Designing a nanobody against a putative Alcanivoracaceae esterase

A protein surface that mixes oily side chains with charged ones poses an awkward problem: covering nonpolar groups is favorable, but stripping water from a charge is costly unless it finds a new partner. The site considered here, on a putative alpha/beta hydrolase fold esterase from Alcanivoracaceae, spreads such a mixture across helices and loops. All structures and binding effects below are computed, and none has been checked by experiment.

Target sequence: MPARENAPFHGLLVPGLHGSDPDHWQQRWQSHLPWLHSLTLPDWQSTELAFWLDGLDLAANALSSPFVLIAHGFGCVAAAHWATTRPRRVAGLLLVAPALPETSPRRLPAPLTVPARLVASTSDPWMSLDEARRLARDWGCAFRNGGDLGHINSASGIGEWRQGFDDLRWLLSQRASRGTALTG

Starting nanobody (VHH): QVQLVESGGGSVQAGGSLRLSCAASGQNFSNYSMGWFRQAPGKEREGVAALYVSTGNTYYADSVKGRFTVSLDNAKNTVYLQMNSLKPEDTALYYCAADLLGSYSLGLAGLWKYWGQGTQVTVSA

The two are predicted to dock like this:
């Protein structure tokens, strides 16, 4: 297995509420892509944004900058907020099936200044496609309709979610076209 | 337009050596992984060896470690596969591949976007 510290880039997976089970596409991606790292939280049920931002700070301390954030559900809220105050740490974001609890701040302190894509499902019980499209516009993300995938989780029956690999390639190609220097 | 062109395939007896070449063109590959896959008749395509272009770090399937070496000539945009101590089970169609996700996914050919046409390697007992 290649050493993760020798990769030309890194990614941090940010699960949603309750974490990601072993069949979740985030976990499957990590098993194939050793440059992906997972956020670890002591409590996956909290909707307190500050708790998630502290967790992200700890996870980021172990990573060379800049890295990409790959988030699901409420993790999208946490990742997007985190990135607004740390733009030099973040090369881009992939935000999948965002879910905003009623108490979550919908607005970011500022629009994202790095490449970002928001992928939504037409059948997501937590956020309609139209709401997701508006969120993408407000946050400064490219928007992609992922189709009828429920909440885009292990219950969606999508295995590795191979469709999402193209979103990841798009994100990484934004680095190449911008001439971003690699960090060791 | 990306092109990957393999050469160097052929027939050898067991214990012999071959060197495959893959010339890449059509874009900047500095952020890519490049590598080699193979497919024997009746089997799935499997990863053999790959490297990151930017760092030169290499990765090998367990079945070829110590016998095969992947290398890169950046000036020629050419990736090589040196195959030593060849065995009949190495007989396959060998493909060059490139992708941004690449070298960490030797187990999943479907993660690799660009492919050559392949070059045949046949190893006689």

Numbering runs sequentially along each chain, without an antibody scheme. Every mutation is in the nanobody, and each candidate is built on and compared with the baseline, the best design so far. The first baseline is the starting nanobody, which cannot be placed reliably on the target.

The first candidate changes leucine 100 to alanine in CDR3, the third binding loop, where no contacts can yet be assigned. Predicted affinity is about the same. Trimming this side chain leaves the placement uncertain, and the leucine stays.

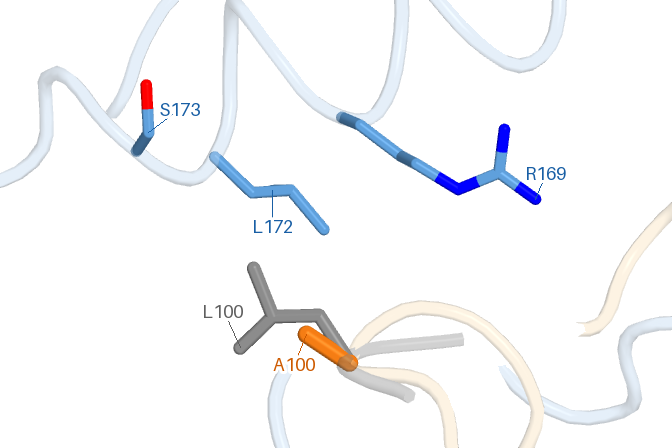
Leucine 100 to alanine near target Arg169, Leu172 and Ser173, with the old side chain gray, the new one orange and target residues blue. In every panel, a dashed line is a polar contact in that particular model; the text goes by what most predictions agree on, which may be fewer bonds.

The next candidate changes aspartate 99 to serine and leucine 108 to phenylalanine, both in CDR3 and without assignable contacts. It is predicted to bind worse. There is still no dependable pose to explain why, neither mutation can be blamed alone, and both are dropped.

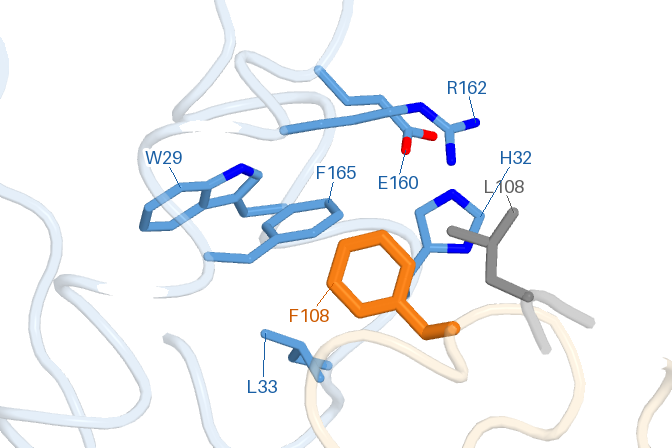
Leucine 108 to phenylalanine, with target His32, Leu33, Arg162 and Phe165.

Another CDR3 pair, again without known contacts, is glycine 102 to phenylalanine and serine 105 to threonine. Predicted affinity increases greatly, and this becomes the baseline. A well-defined pose appears, with Phe102 against target Leu33 and Thr105 against target Pro34. The added ring and methyl group plausibly give this nonpolar stretch of loop something to rest on, and replacing glycine may also stiffen CDR3. The credit belongs to the pair.

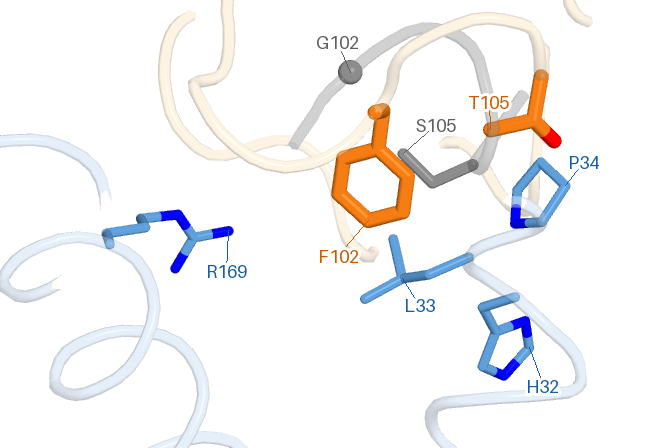
Glycine 102 to phenylalanine and serine 105 to threonine, with target His32, Leu33, Pro34 and Arg169.

Next comes leucine 101 to glutamate. This CDR3 leucine nestles among target Leu33, Phe165, Leu168 and Arg169, while its backbone hydrogen bonds to target Trp35. The candidate is predicted to bind far more weakly and is discarded. It has no reliable pose, probably because a carboxylate is costly to bury in such oily surroundings, even with an arginine nearby.

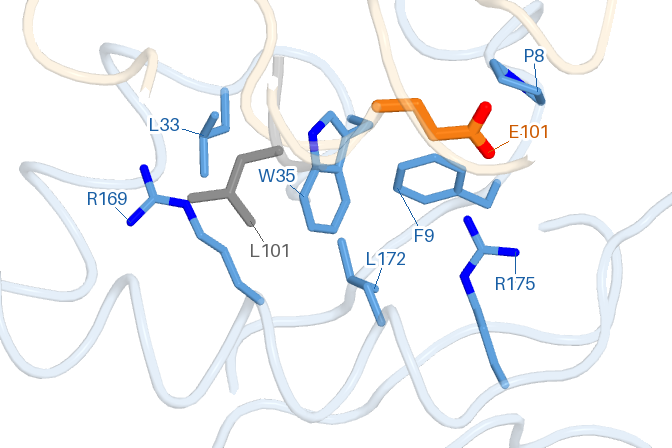
Leucine 101 to glutamate, overlaid on the baseline pose, with target Leu33, Trp35, Arg169 and Leu172.

Changing leucine 101 to tryptophan puts a larger hydrophobic residue into that same cluster. Predicted affinity decreases, so leucine remains. Trp101 keeps the backbone hydrogen bond but lies against target Pro8, Phe9 and Leu172 in a shifted pose. Nanobody Phe102, Tyr104 and Leu108 find new contacts, while Leu111 leaves target His32 and Lys113 loses its salt bridge to target Asp166. The indole seems too bulky for the space leucine fills.

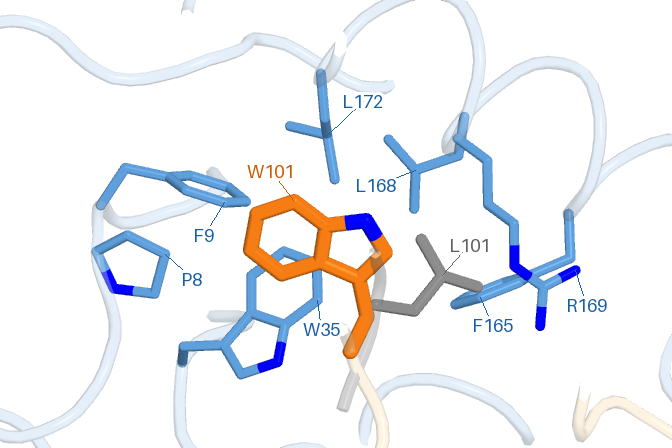
Leucine 101 to tryptophan, with target Pro8, Phe9, Trp35, Phe165 and Leu172.

Serine 103 to leucine alters a CDR3 residue that only grazes target Pro8, Phe9, Pro34 and Trp35. This candidate is predicted to bind more tightly and becomes the baseline. Leu103 packs against target Phe9 and Trp35, likely covering aromatic surface that the short, polar serine leaves open.

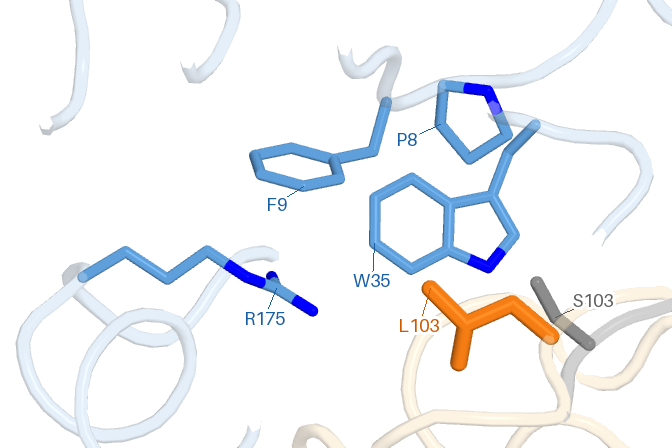
Serine 103 to leucine, with target Pro8, Phe9, Trp35 and Arg175.

The following candidate changes phenylalanine 102 to asparagine and leucine 103 to glycine. The phenylalanine rests on target Leu33, and the leucine on target Phe9 and Trp35. Predicted affinity decreases sharply, and neither mutation is kept. Both replacements merely brush the target. Nanobody Tyr52 and Tyr104 pick up target Phe9 and Pro34, respectively, but Leu111 loses target Arg162. Lost nonpolar packing is the likely cause, though the two shares cannot be separated.

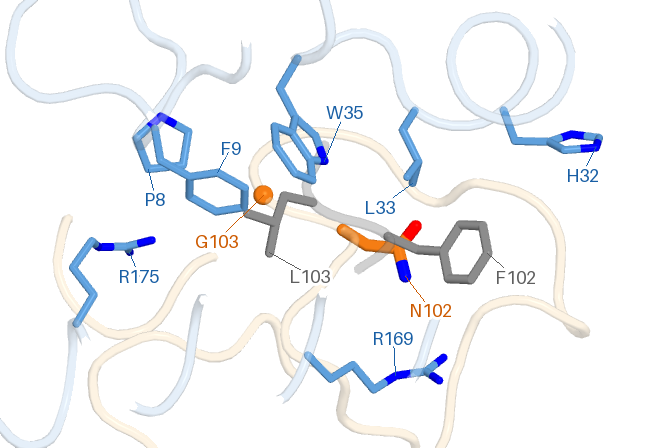
Phenylalanine 102 to asparagine and leucine 103 to glycine, with target Pro8, Phe9, Leu33 and Trp35.

Lysine 113 to phenylalanine changes a residue late in CDR3 that forms a salt bridge with target Asp166 and leans on target Arg169. The candidate is predicted to bind worse and is set aside. Phe113 still touches the arginine, but the salt bridge is gone and the pose moves. A neutral ring apparently cannot make up for the charge pair.

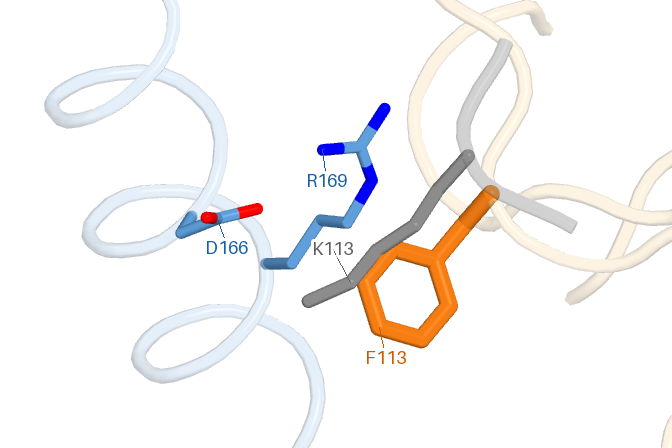
Lysine 113 to phenylalanine, with target Asp166 and Arg169.

Next door, tryptophan 112 to glutamate replaces a residue in only glancing contact with target Arg169. This is predicted to bind far worse, so the tryptophan stays. The complex is no longer well defined, which that slight contact does not explain. Tryptophan may support the shape of CDR3, or glutamate may be repelled by target Asp166, but both are guesses.

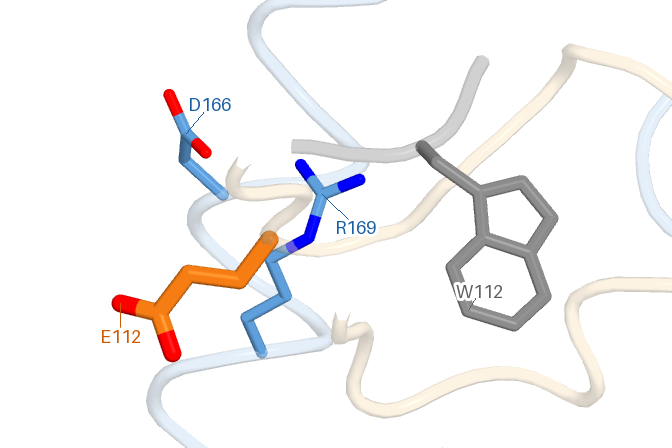
Tryptophan 112 to glutamate, overlaid on the baseline pose, with target Asp166 and Arg169.

Leucine 101 to lysine returns to the residue that now sits against target Phe165, Leu168 and Arg169, its backbone bonded to target Trp35. Predicted affinity decreases steeply, and the baseline stands. No trustworthy pose remains. Taken with glutamate and tryptophan, this suggests that the spot suits a moderately sized nonpolar side chain and tolerates charge of either sign less than extra bulk.

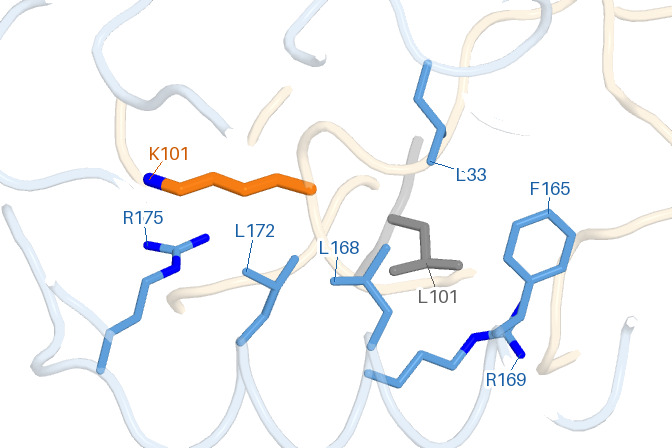
Leucine 101 to lysine, overlaid on the baseline pose, with target Leu33, Phe165, Leu168 and Arg169.

Aspartate 99 to phenylalanine changes a residue that, in this baseline, makes a salt bridge with target Arg169. The candidate is predicted to bind much more weakly and is not kept. Its placement becomes uncertain. The aspartate probably offsets the charge of an arginine that much of CDR3 crowds around, a job phenylalanine would do poorly.

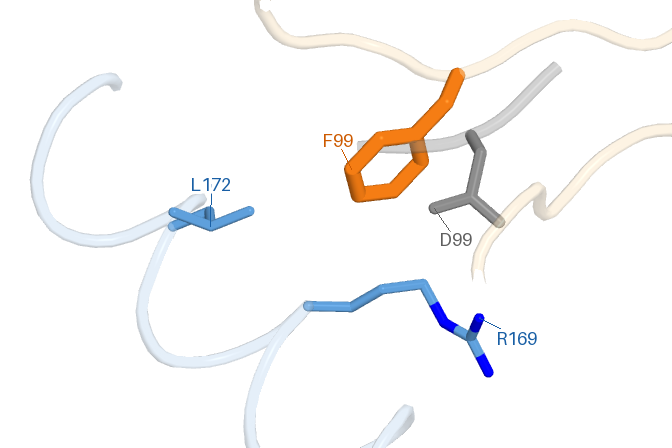
Aspartate 99 to phenylalanine, with target Arg169 and Leu172.

Another candidate combines asparagine 31 to tryptophan, in CDR1, with aspartate 99 to glutamate. The asparagine touches and hydrogen bonds to target Arg175, and the aspartate pairs with target Arg169. Predicted affinity decreases greatly, and both mutations are dropped. Glu99 keeps the salt bridge and Trp31 meets target Pro8, Phe9 and Ala176, but the pose shifts and nanobody Leu103 loses target Trp35. The large ring, the longer acid or both may push the loops out of position.

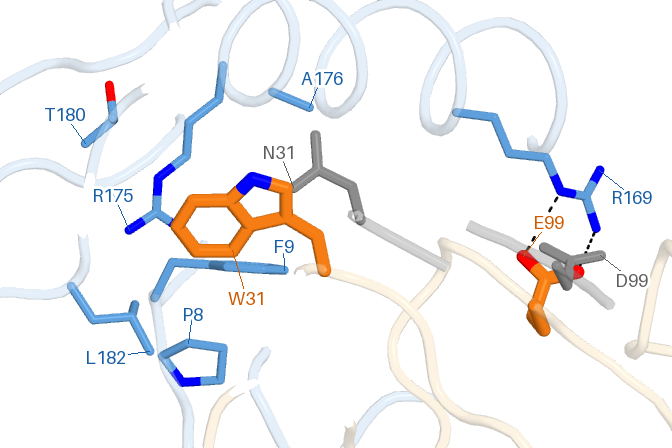
Asparagine 31 to tryptophan and aspartate 99 to glutamate, with target Pro8, Phe9, Arg169, Arg175 and Ala176.

Leucine 108 to proline changes a CDR3 residue lying against target His32. The candidate is predicted to bind better and becomes the baseline. Pro108 touches the same histidine, while nanobody Tyr104 gains a hydrogen bond to the backbone of target Phe9 and framework Leu72 reaches target Leu182. Since proline restricts the backbone, the benefit may come from holding the loop in a suitable shape.

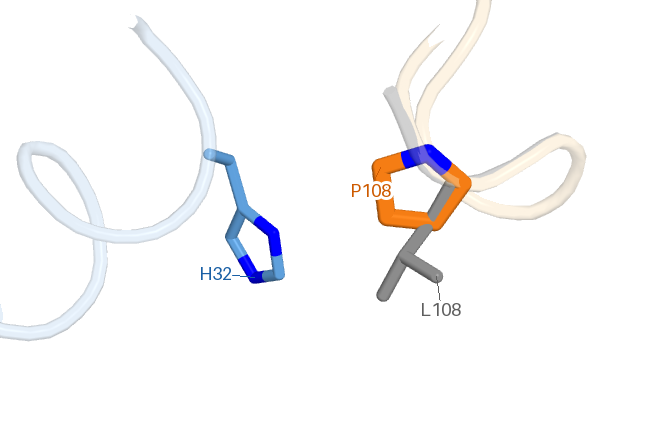
Leucine 108 to proline, with target His32.

On this baseline, lysine 113 to phenylalanine comes up again, with the lysine still paired to target Asp166 and touching target Arg169. Predicted affinity decreases, and lysine is retained. The ring keeps only the arginine contact, and nanobody Tyr104 loses its new hydrogen bond. The same result in two backgrounds strengthens the inference that the salt bridge matters.

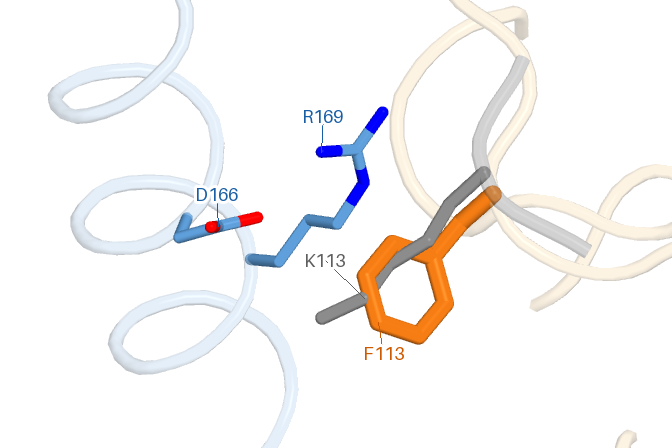
Lysine 113 to phenylalanine, shown beside target Asp166 and Arg169.

Serine 33 to threonine alters a CDR1 residue with no consistent target contact. Predicted affinity is essentially unchanged, so serine stays. Threonine makes no lasting contact either. Nanobody Leu72 parts from target Leu182, which suggests that this framework contact contributes little.

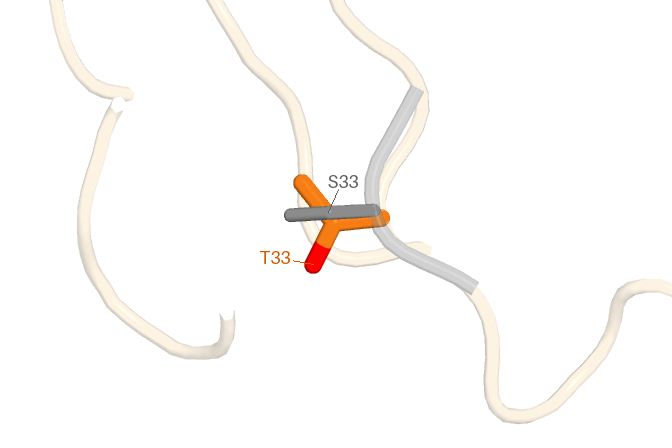
Serine 33 to threonine, with no target residue close enough to draw.

The best design overall carries glycine 102 to phenylalanine, serine 103 to leucine, serine 105 to threonine and leucine 108 to proline. It is predicted to bind far more tightly than the starting nanobody, with a confidently modeled interface.

Final sequence: QVQLVESGGGSVQAGGSLRLSCAASGQNFSNYSMGWFRQAPGKEREGVAALYVSTGNTYYADSVKGRFTVSLDNAKNTVYLQMNSLKPEDTALYYCAADLLFLYTLGPAGLWKYWGQGTQVTVSA

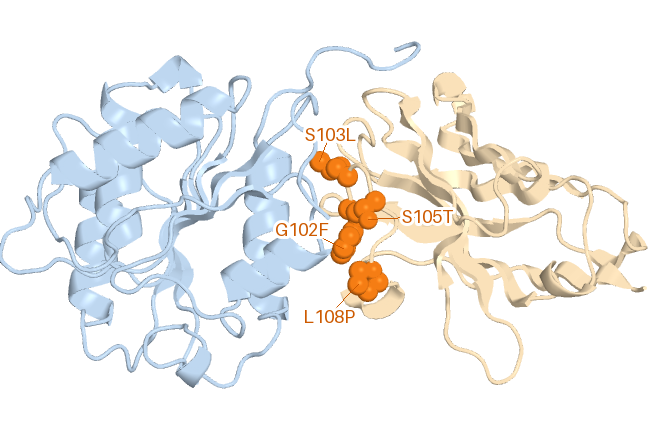
The final complex, with the target pale blue, the nanobody pale orange and side chains that differ from the start as orange spheres.

For this target, the predictions favor a largely nonpolar CDR3 with well-placed charges at either end. Leu101 fits against target Phe165, Leu168 and Arg169. Phe102 and Thr105, favored as a pair, cover target Leu33 and Pro34, and Leu103 covers target Phe9 and Trp35. Proline is preferred at 108, beside target His32. Nanobody Tyr104 and Leu111 add packing and hydrogen bonds, although no mutation tests them. The charges are Asp99, opposite target Arg169, and Lys113, opposite target Asp166.

The predictions disfavor charge or a bulky ring at nanobody position 101, removing the hydrophobic side chains at 102 and 103 together, trading either salt bridge for phenylalanine, and enlarging 31 and 99 together. They also favor keeping Trp112 over an acid, even though it hardly touches the target.